# A nanobody against a DUF3297 protein from Malikia

The starting design, a 124-residue nanobody, sat on a DUF3297 domain-containing protein from Malikia, mainly through its CDR3 loop.

Target sequence: MSDNRPALPDHLSIDPRSPHHVAAVFEHDIGILFNGKDRSDVCEYCISEGWVKVPAGKTVDRKGFPLLIKLKGQVEVFYR

Starting nanobody: QVQLVESGGGLVQTGDSLRLSCAASGRTSYIPNMGWFRQAPGKERELVAAIKVPSGKPYYADFAKGRFTISRDNAKNMLYLRMSSLKPEDTAVYYCAASFTLSASLIEESIKYWGQGTQVTVSS

Numbering is sequential along each chain. The nanobody's L102 lay in a largely hydrophobic pocket lined by target L12, I14, F26, I32, V42, C43, E44 and Y45, and made a backbone hydrogen bond with V42. CDR1 and parts of CDR3 met the target loop from G57 to P66, while CDR2 rested near target F26 and E27.

All structures and outcomes here were computed, with predictions rather than experiments deciding each verdict. Each candidate carried several nanobody substitutions and was compared with the baseline, the best design up to that point.

## The pocket and its rim

The first candidate combined R27K, S55A and F100I. R27 had hydrogen-bonded to the backbone of target R62, S55 had bonded to target E27, and F100 had rested on target F65 and P66. The modelled interface deteriorated. K27 bonded to the target's K63 backbone instead, A55 could only lean on E27, and I100 exchanged F65 for C43. Losing a polar bond and an aromatic contact may both have mattered.

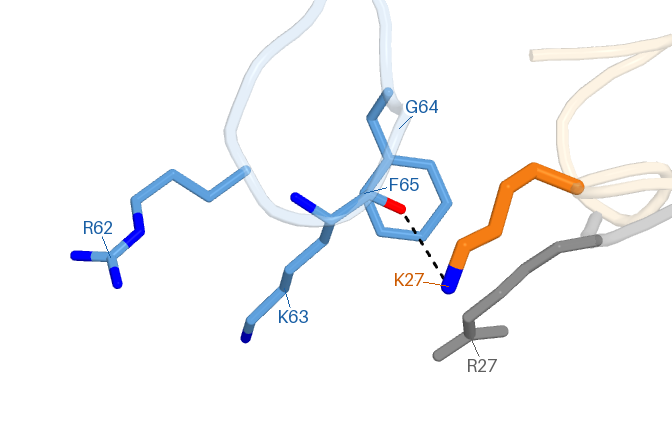
R27K beside target R62, K63, G64 and F65, with the old side chain gray, the new one orange and target residues blue. Each close-up shows one of several predicted models, with close polar atoms joined by dashes; the discussion ignores those that don't recur across predictions.

Next came Y30V, F100W, T101V and Y113L. Y30 had touched target P16 and F65, F100 the F65–P66 pair, T101 target S40 and D41, and Y113 the target's G64 backbone. Predicted affinity was essentially unchanged, and the baseline stayed. V30 and L113 largely lost contact and V101 kept only D41, but W100 held both F65 and P66, suggesting that another aromatic ring could serve there.

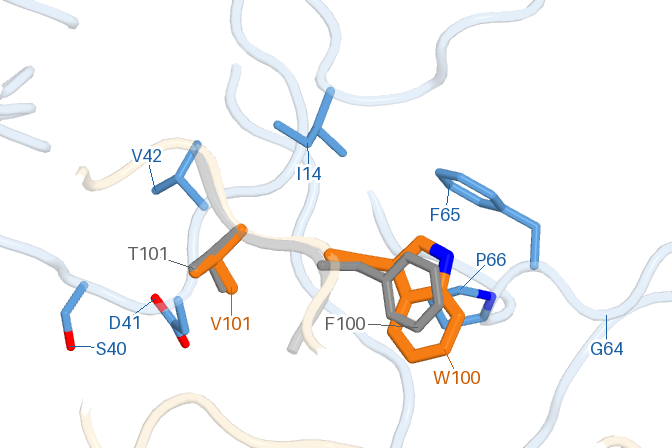
F100W and T101V near target S40, D41, F65 and P66.

K57L, T101A and L102I altered a lysine that grazed target E27, the threonine against target S40 and D41, and the pocket leucine. The modelled interface improved, and all three were carried forward. I102 kept the leucine's contacts and added target I30, A101 stayed against D41, and L57 had no stable partner. Elsewhere, nanobody S29 bonded to the target's K63 backbone and S110 to target S40. Isoleucine may have fitted the pocket better, though its effect was not isolated.

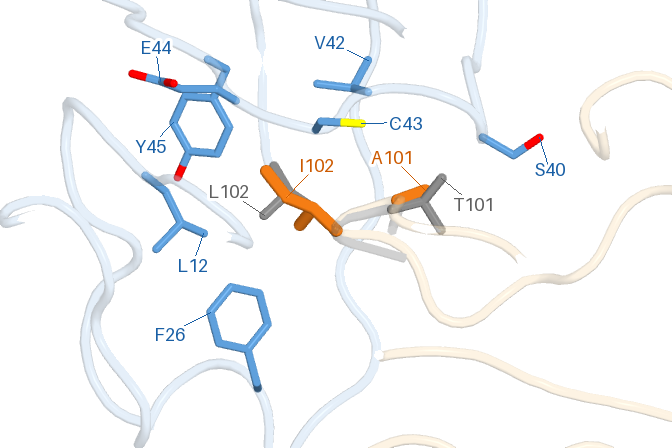
L102I and T101A among target L12, F26, S40, V42, C43 and Y45.

## Around target D29

The next candidate carried Y30P, K52R, S105R and E109A. Y30 had lain against target P16, K52 had brushed target F26, S105 had bonded to target D29, and E109 had no regular partner. The set was expected to enhance affinity and became the baseline. Both arginines formed salt bridges with D29, although R105 also approached the positive target R80. P30 and A109 made no lasting contact, while nanobody S29 gained a backbone bond with target G64. Added positive charge plausibly suited this acidic surface.

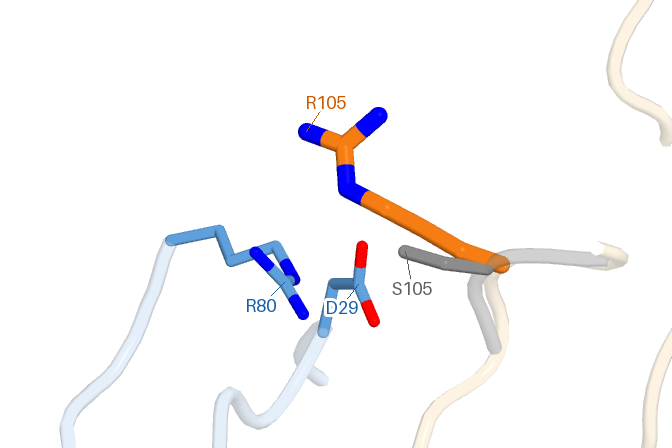
S105R with target D29 and R80.

F100V, I102F, S103D and A104H changed the ring against target F65 and P66, the pocket residue, a serine loosely near target D29, I30, S40 and R80, and an alanine whose backbone bonded to D29. The modelled interface deteriorated sharply. The nanobody could not be placed reliably, so no contacts were available to explain why.

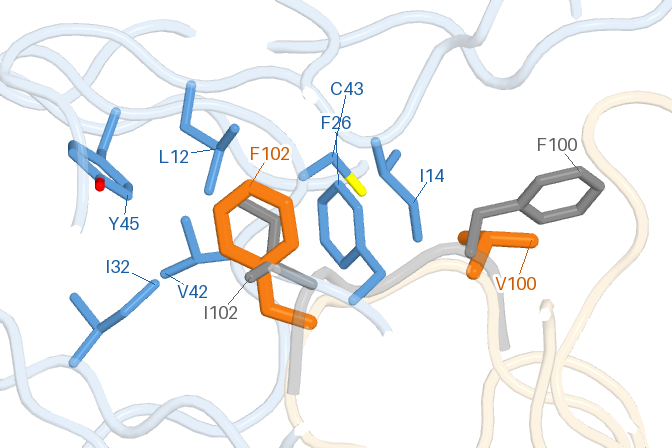
I102F and F100V with target L12, I14, F26, I32, V42, C43 and Y45.

## The flanks of CDR3

A104K, K112Q and Y113P followed. A104 had its backbone bond to target D29, and K112 skimmed target P55, G57 and K58. Y113 by then lay against target K58 and P66 and bonded to the K58 backbone. A large reduction in affinity was predicted. K104 and Q112 kept their predecessors' contacts, but P113 lost them, and nanobody R52 lost its salt bridge. Since leucine had earlier been tolerated at 113, proline's backbone constraint may have added to the cost.

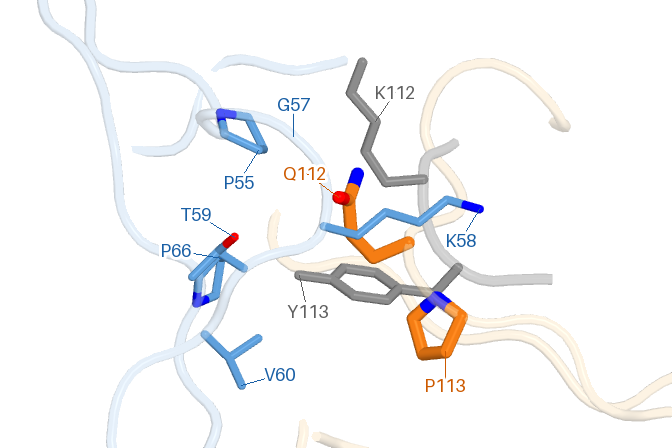
Y113P and K112Q beside target P55, G57, K58 and P66.

Another candidate joined T28A, S55N, A104D and Y113F. T28 had been loosely near target K63 and G64, and S55 near target E27, while A104 and Y113 bonded to target D29 and K58, respectively. Here the modelled interface deteriorated. A28 settled against G64 and N55 bonded to the E27 backbone, but D104 put a negative charge beside D29 and F113 lacked the tyrosine's hydrogen bond. Repulsion was a plausible cause, as was the loss of nanobody S29's bonds to target K63 and G64.

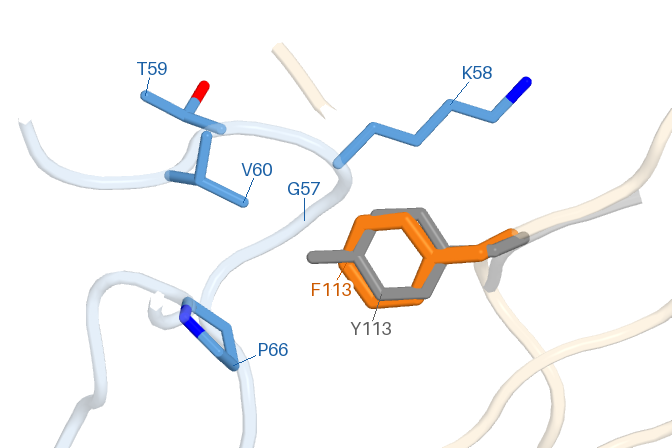
Y113F with target K58, V60 and P66.

R52Y, S55K and S110N replaced the arginine paired with target D29, the serine near target E27 and the serine bonded to target S40. Together they were expected to reduce affinity greatly. K55 gained a salt bridge with E27, but Y52 lost contact, N110 touched S40 without bonding, and nanobody S29 again released the target backbone. One new ion pair apparently could not offset these losses.

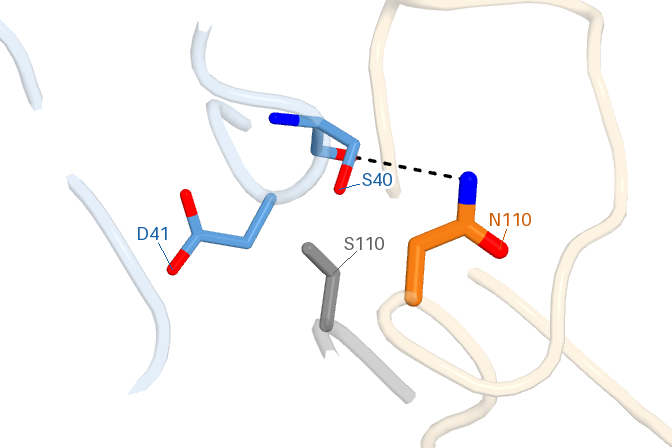
S110N beside target S40 and D41.

## CDR1 and the patch at target R80

In the candidate with R27G, S29D and S103H, the original R27 had rested on target R62 and S103 had been loosely near target S40 and R80. S29 had bonded to target R17 and the K63 and G64 backbone, and touched F65. The modelled interface deteriorated severely. H103 bonded to R80, but nanobody G27 and D29 retained only glancing contacts. The loss of CDR1's grip was the likeliest explanation.

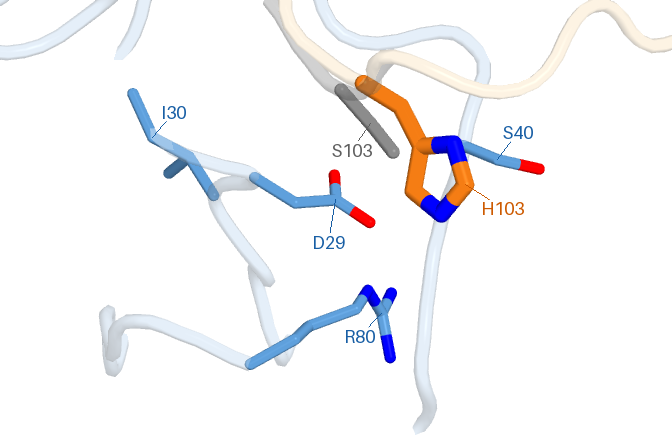
S103H among target D29, I30, S40 and R80.

P58T, S103D and K112M involved a proline without a target partner, the same loosely held serine, and the lysine skimming target P55, G57 and K58. The modelled interface improved, making this the baseline. D103 formed a salt bridge with target R80 despite the nearby acidic D29 and D38. M112 lay against target K58 and P66, T58 remained free, and nanobody R27 bonded to the target's D61 backbone. The new ion pair and nonpolar contacts probably helped, while R52's bridge to target D29, now gone, appeared dispensable.

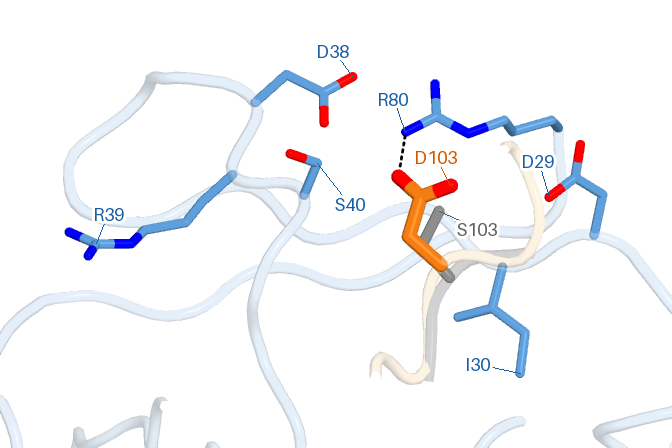
S103D with target D29, D38, S40 and R80.

## CDR2 and the CDR3 core

R52K, S55I, L57W and I102F came next. R52 had touched target F26, S55 the F26 backbone and E27, and L57 target H28 and D29, while I102 filled the pocket. Predicted affinity fell steeply. K52 made only faint contact, I55 lost the hydrogen bond and W57 had no partner. F102 still occupied the pocket and also reached target S13 and I14, so the loosened CDR2 may have mattered as much as any crowding.

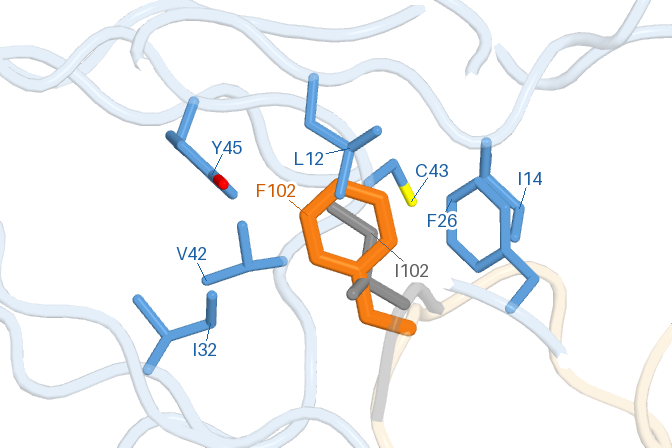
I102F among target L12, I14, F26, I32, V42, C43 and Y45.

F100I, A104V, A109P and Y113D changed the ring on target F65 and P66, alanines near target D29 and S40, and the tyrosine bonded to target K58. The modelled interface became much poorer. I100 again traded F65 for C43, D113 lost contact, and V104 and P109 touched only lightly. Nanobody R27 and S29 also lost bonds, suggesting a weaker hold along the whole target loop.

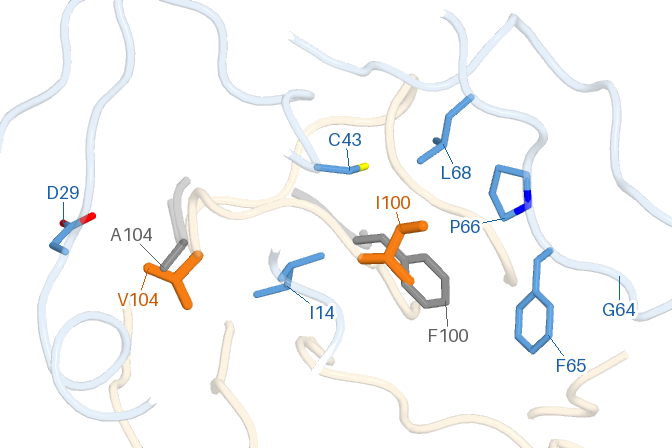
F100I and A104V near target D29, C43, F65 and P66.

## The surface around target S40

Before L57K, D103N and I107Q, L57 had lain on target H28 and D29, D103 had paired with target R80, and I107 had rested on target S40. This combination was expected to reduce affinity. All three replacements made only slight contact. Asparagine resembles aspartate but lacks its charge, so the result was consistent with a useful salt bridge at 103.

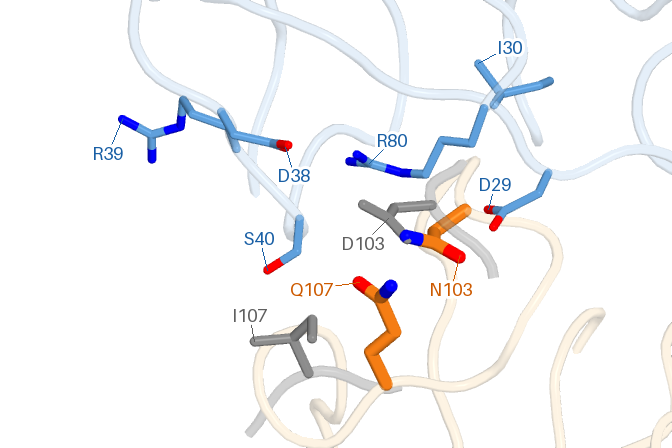
D103N and I107Q near target D29, D38, S40 and R80.

I107T, E108D and I111V altered the isoleucine on target S40 and two residues with no consistent partner. The modelled interface held level, and the baseline was retained. T107 hydrogen-bonded to S40, apparently an even exchange, while D108 and V111 stayed clear of the target.

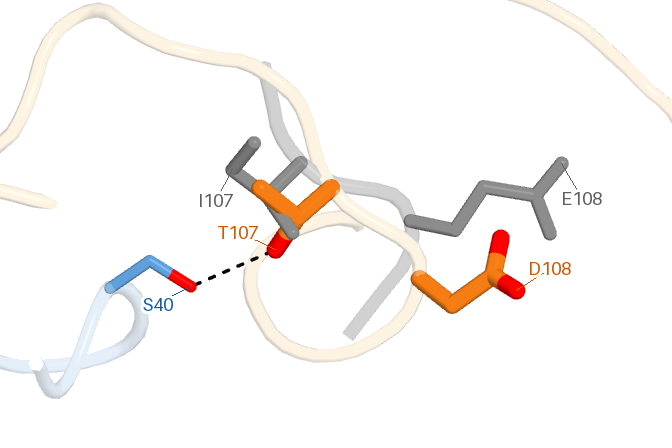
I107T and E108D with target S40.

I107T was also combined with P32I and L57R, where P32 had touched target I14, and L57 target H28 and D29. Affinity was predicted to decline. T107 again bonded to S40, R57 formed a salt bridge with D29, and I32 contacted target F26. Nanobody S29, however, lost its bonds to target K63 and G64. Since I107T had been tolerated before, the other two substitutions were the likelier causes.

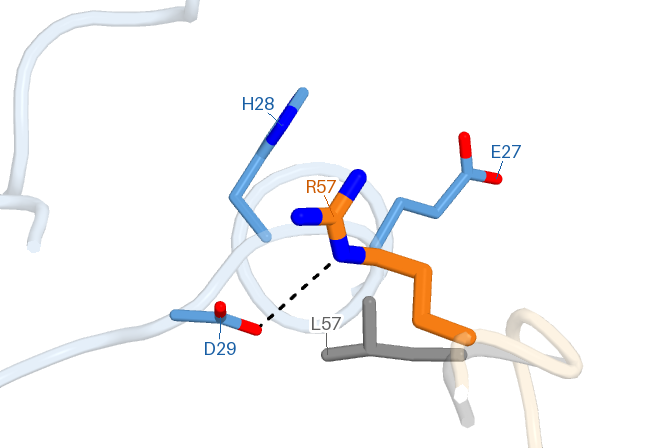
L57R beside target E27, H28 and D29.

## Positions 100 to 105 and their neighbours

A101G, I102L and R105S replaced the alanine on target D41, the pocket isoleucine, and the arginine by then paired with target D38. The modelled interface deteriorated. G101 made only faint contacts, L102 gained target S13 and I14 but lost I30, and S105 offered a hydrogen bond to target D29 in place of the salt bridge. Lost charge pairing, pocket fit or glycine's flexibility could each have contributed.

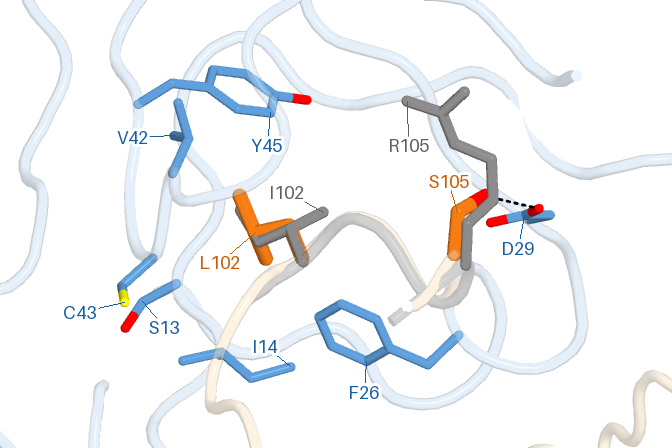
I102L and R105S with target I14, F26, D29, V42 and Y45.

R27W, F100Q and I107V changed residues that had met target D61 and R62, F65 and P66, and S40, respectively. The expected loss of affinity was large. V107 stayed on S40, but W27 lost contact, Q100 kept only F65, and nanobody S29 lost its bonds to the target backbone. CDR1 and the ring at 100 seemed to secure this loop together.

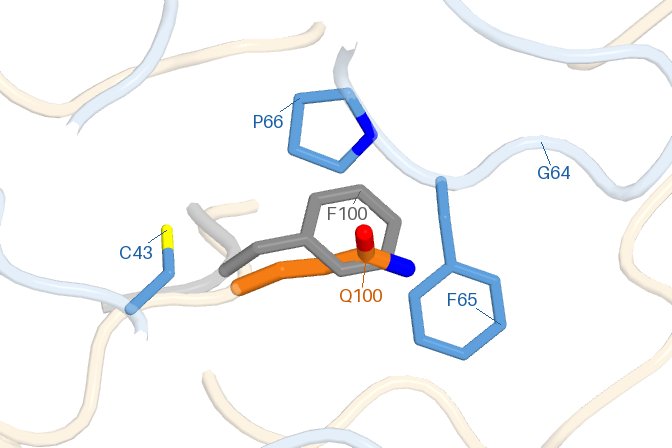
F100Q beside target C43, G64, F65 and P66.

F100L, D103S, I107T and I111V again altered the ring on target F65 and P66, the partner of target R80, the isoleucine on target S40 and a noncontacting residue. The result was a poorer modelled interface. T107 bonded to S40 and V111 stayed free, as when both had been tolerated. L100 left F65 and P66 and S103 lost the salt bridge, making these two the probable causes.

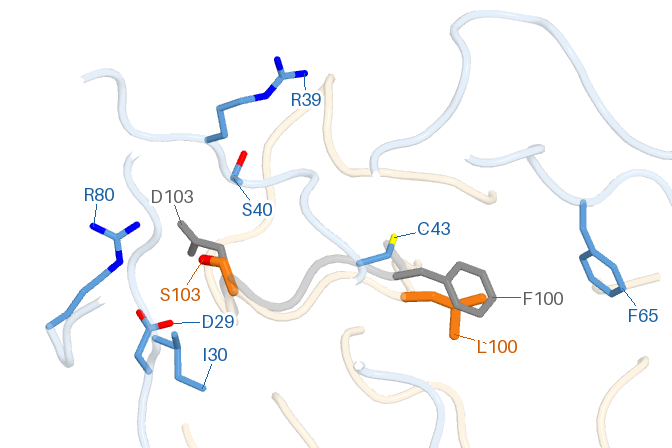
D103S and F100L near target S40, C43, F65 and R80.

## What the target asks of a binder

The best design carried Y30P, K52R, K57L, P58T, T101A, L102I, S103D, S105R, E109A and K112M. Its interface was confidently modelled, and its predicted affinity was far above that of the start.

Final nanobody: QVQLVESGGGLVQTGDSLRLSCAASGRTSPIPNMGWFRQAPGKERELVAAIRVPSGLTYYADFAKGRFTISRDNAKNMLYLRMSSLKPEDTAVYYCAASFAIDARLIEASIMYWGQGTQVTVSS

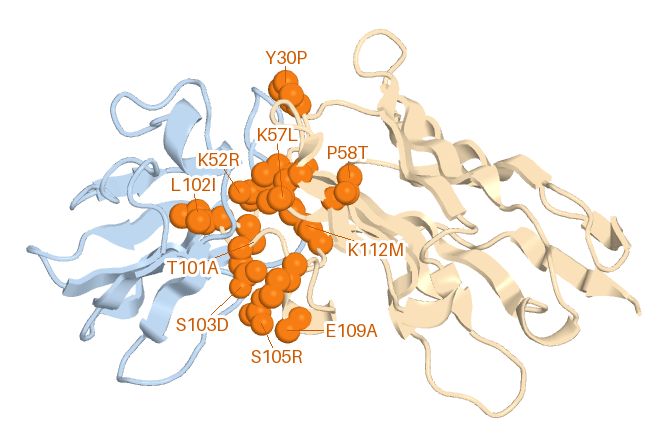
The final complex, with the target pale blue, the nanobody pale orange and side chains that differ from the start as orange spheres.

Because substitutions came in groups, individual preferences remain inferences. The predictions favored an aliphatic residue, preferably isoleucine, at nanobody position 102, filling the pocket and bonding to the target's V42 backbone. They favored an aromatic ring at 100 against target F65 and P66, aspartate at 103 opposite target R80, and arginine at 105 near target D29 and D38. Along the target's K58–P66 loop, they favored nanobody R27 and S29 for backbone hydrogen bonds, with M112 and Y113 against target K58. Positions 107, 108 and 111 tolerated conservative changes.

The predictions disfavored candidates with a nonaromatic residue at 100, phenylalanine at 102, a larger side chain at 104, or proline or aspartate at 113. New salt bridges from CDR2 did not rescue candidates in which CDR1 lost its hold on the target backbone.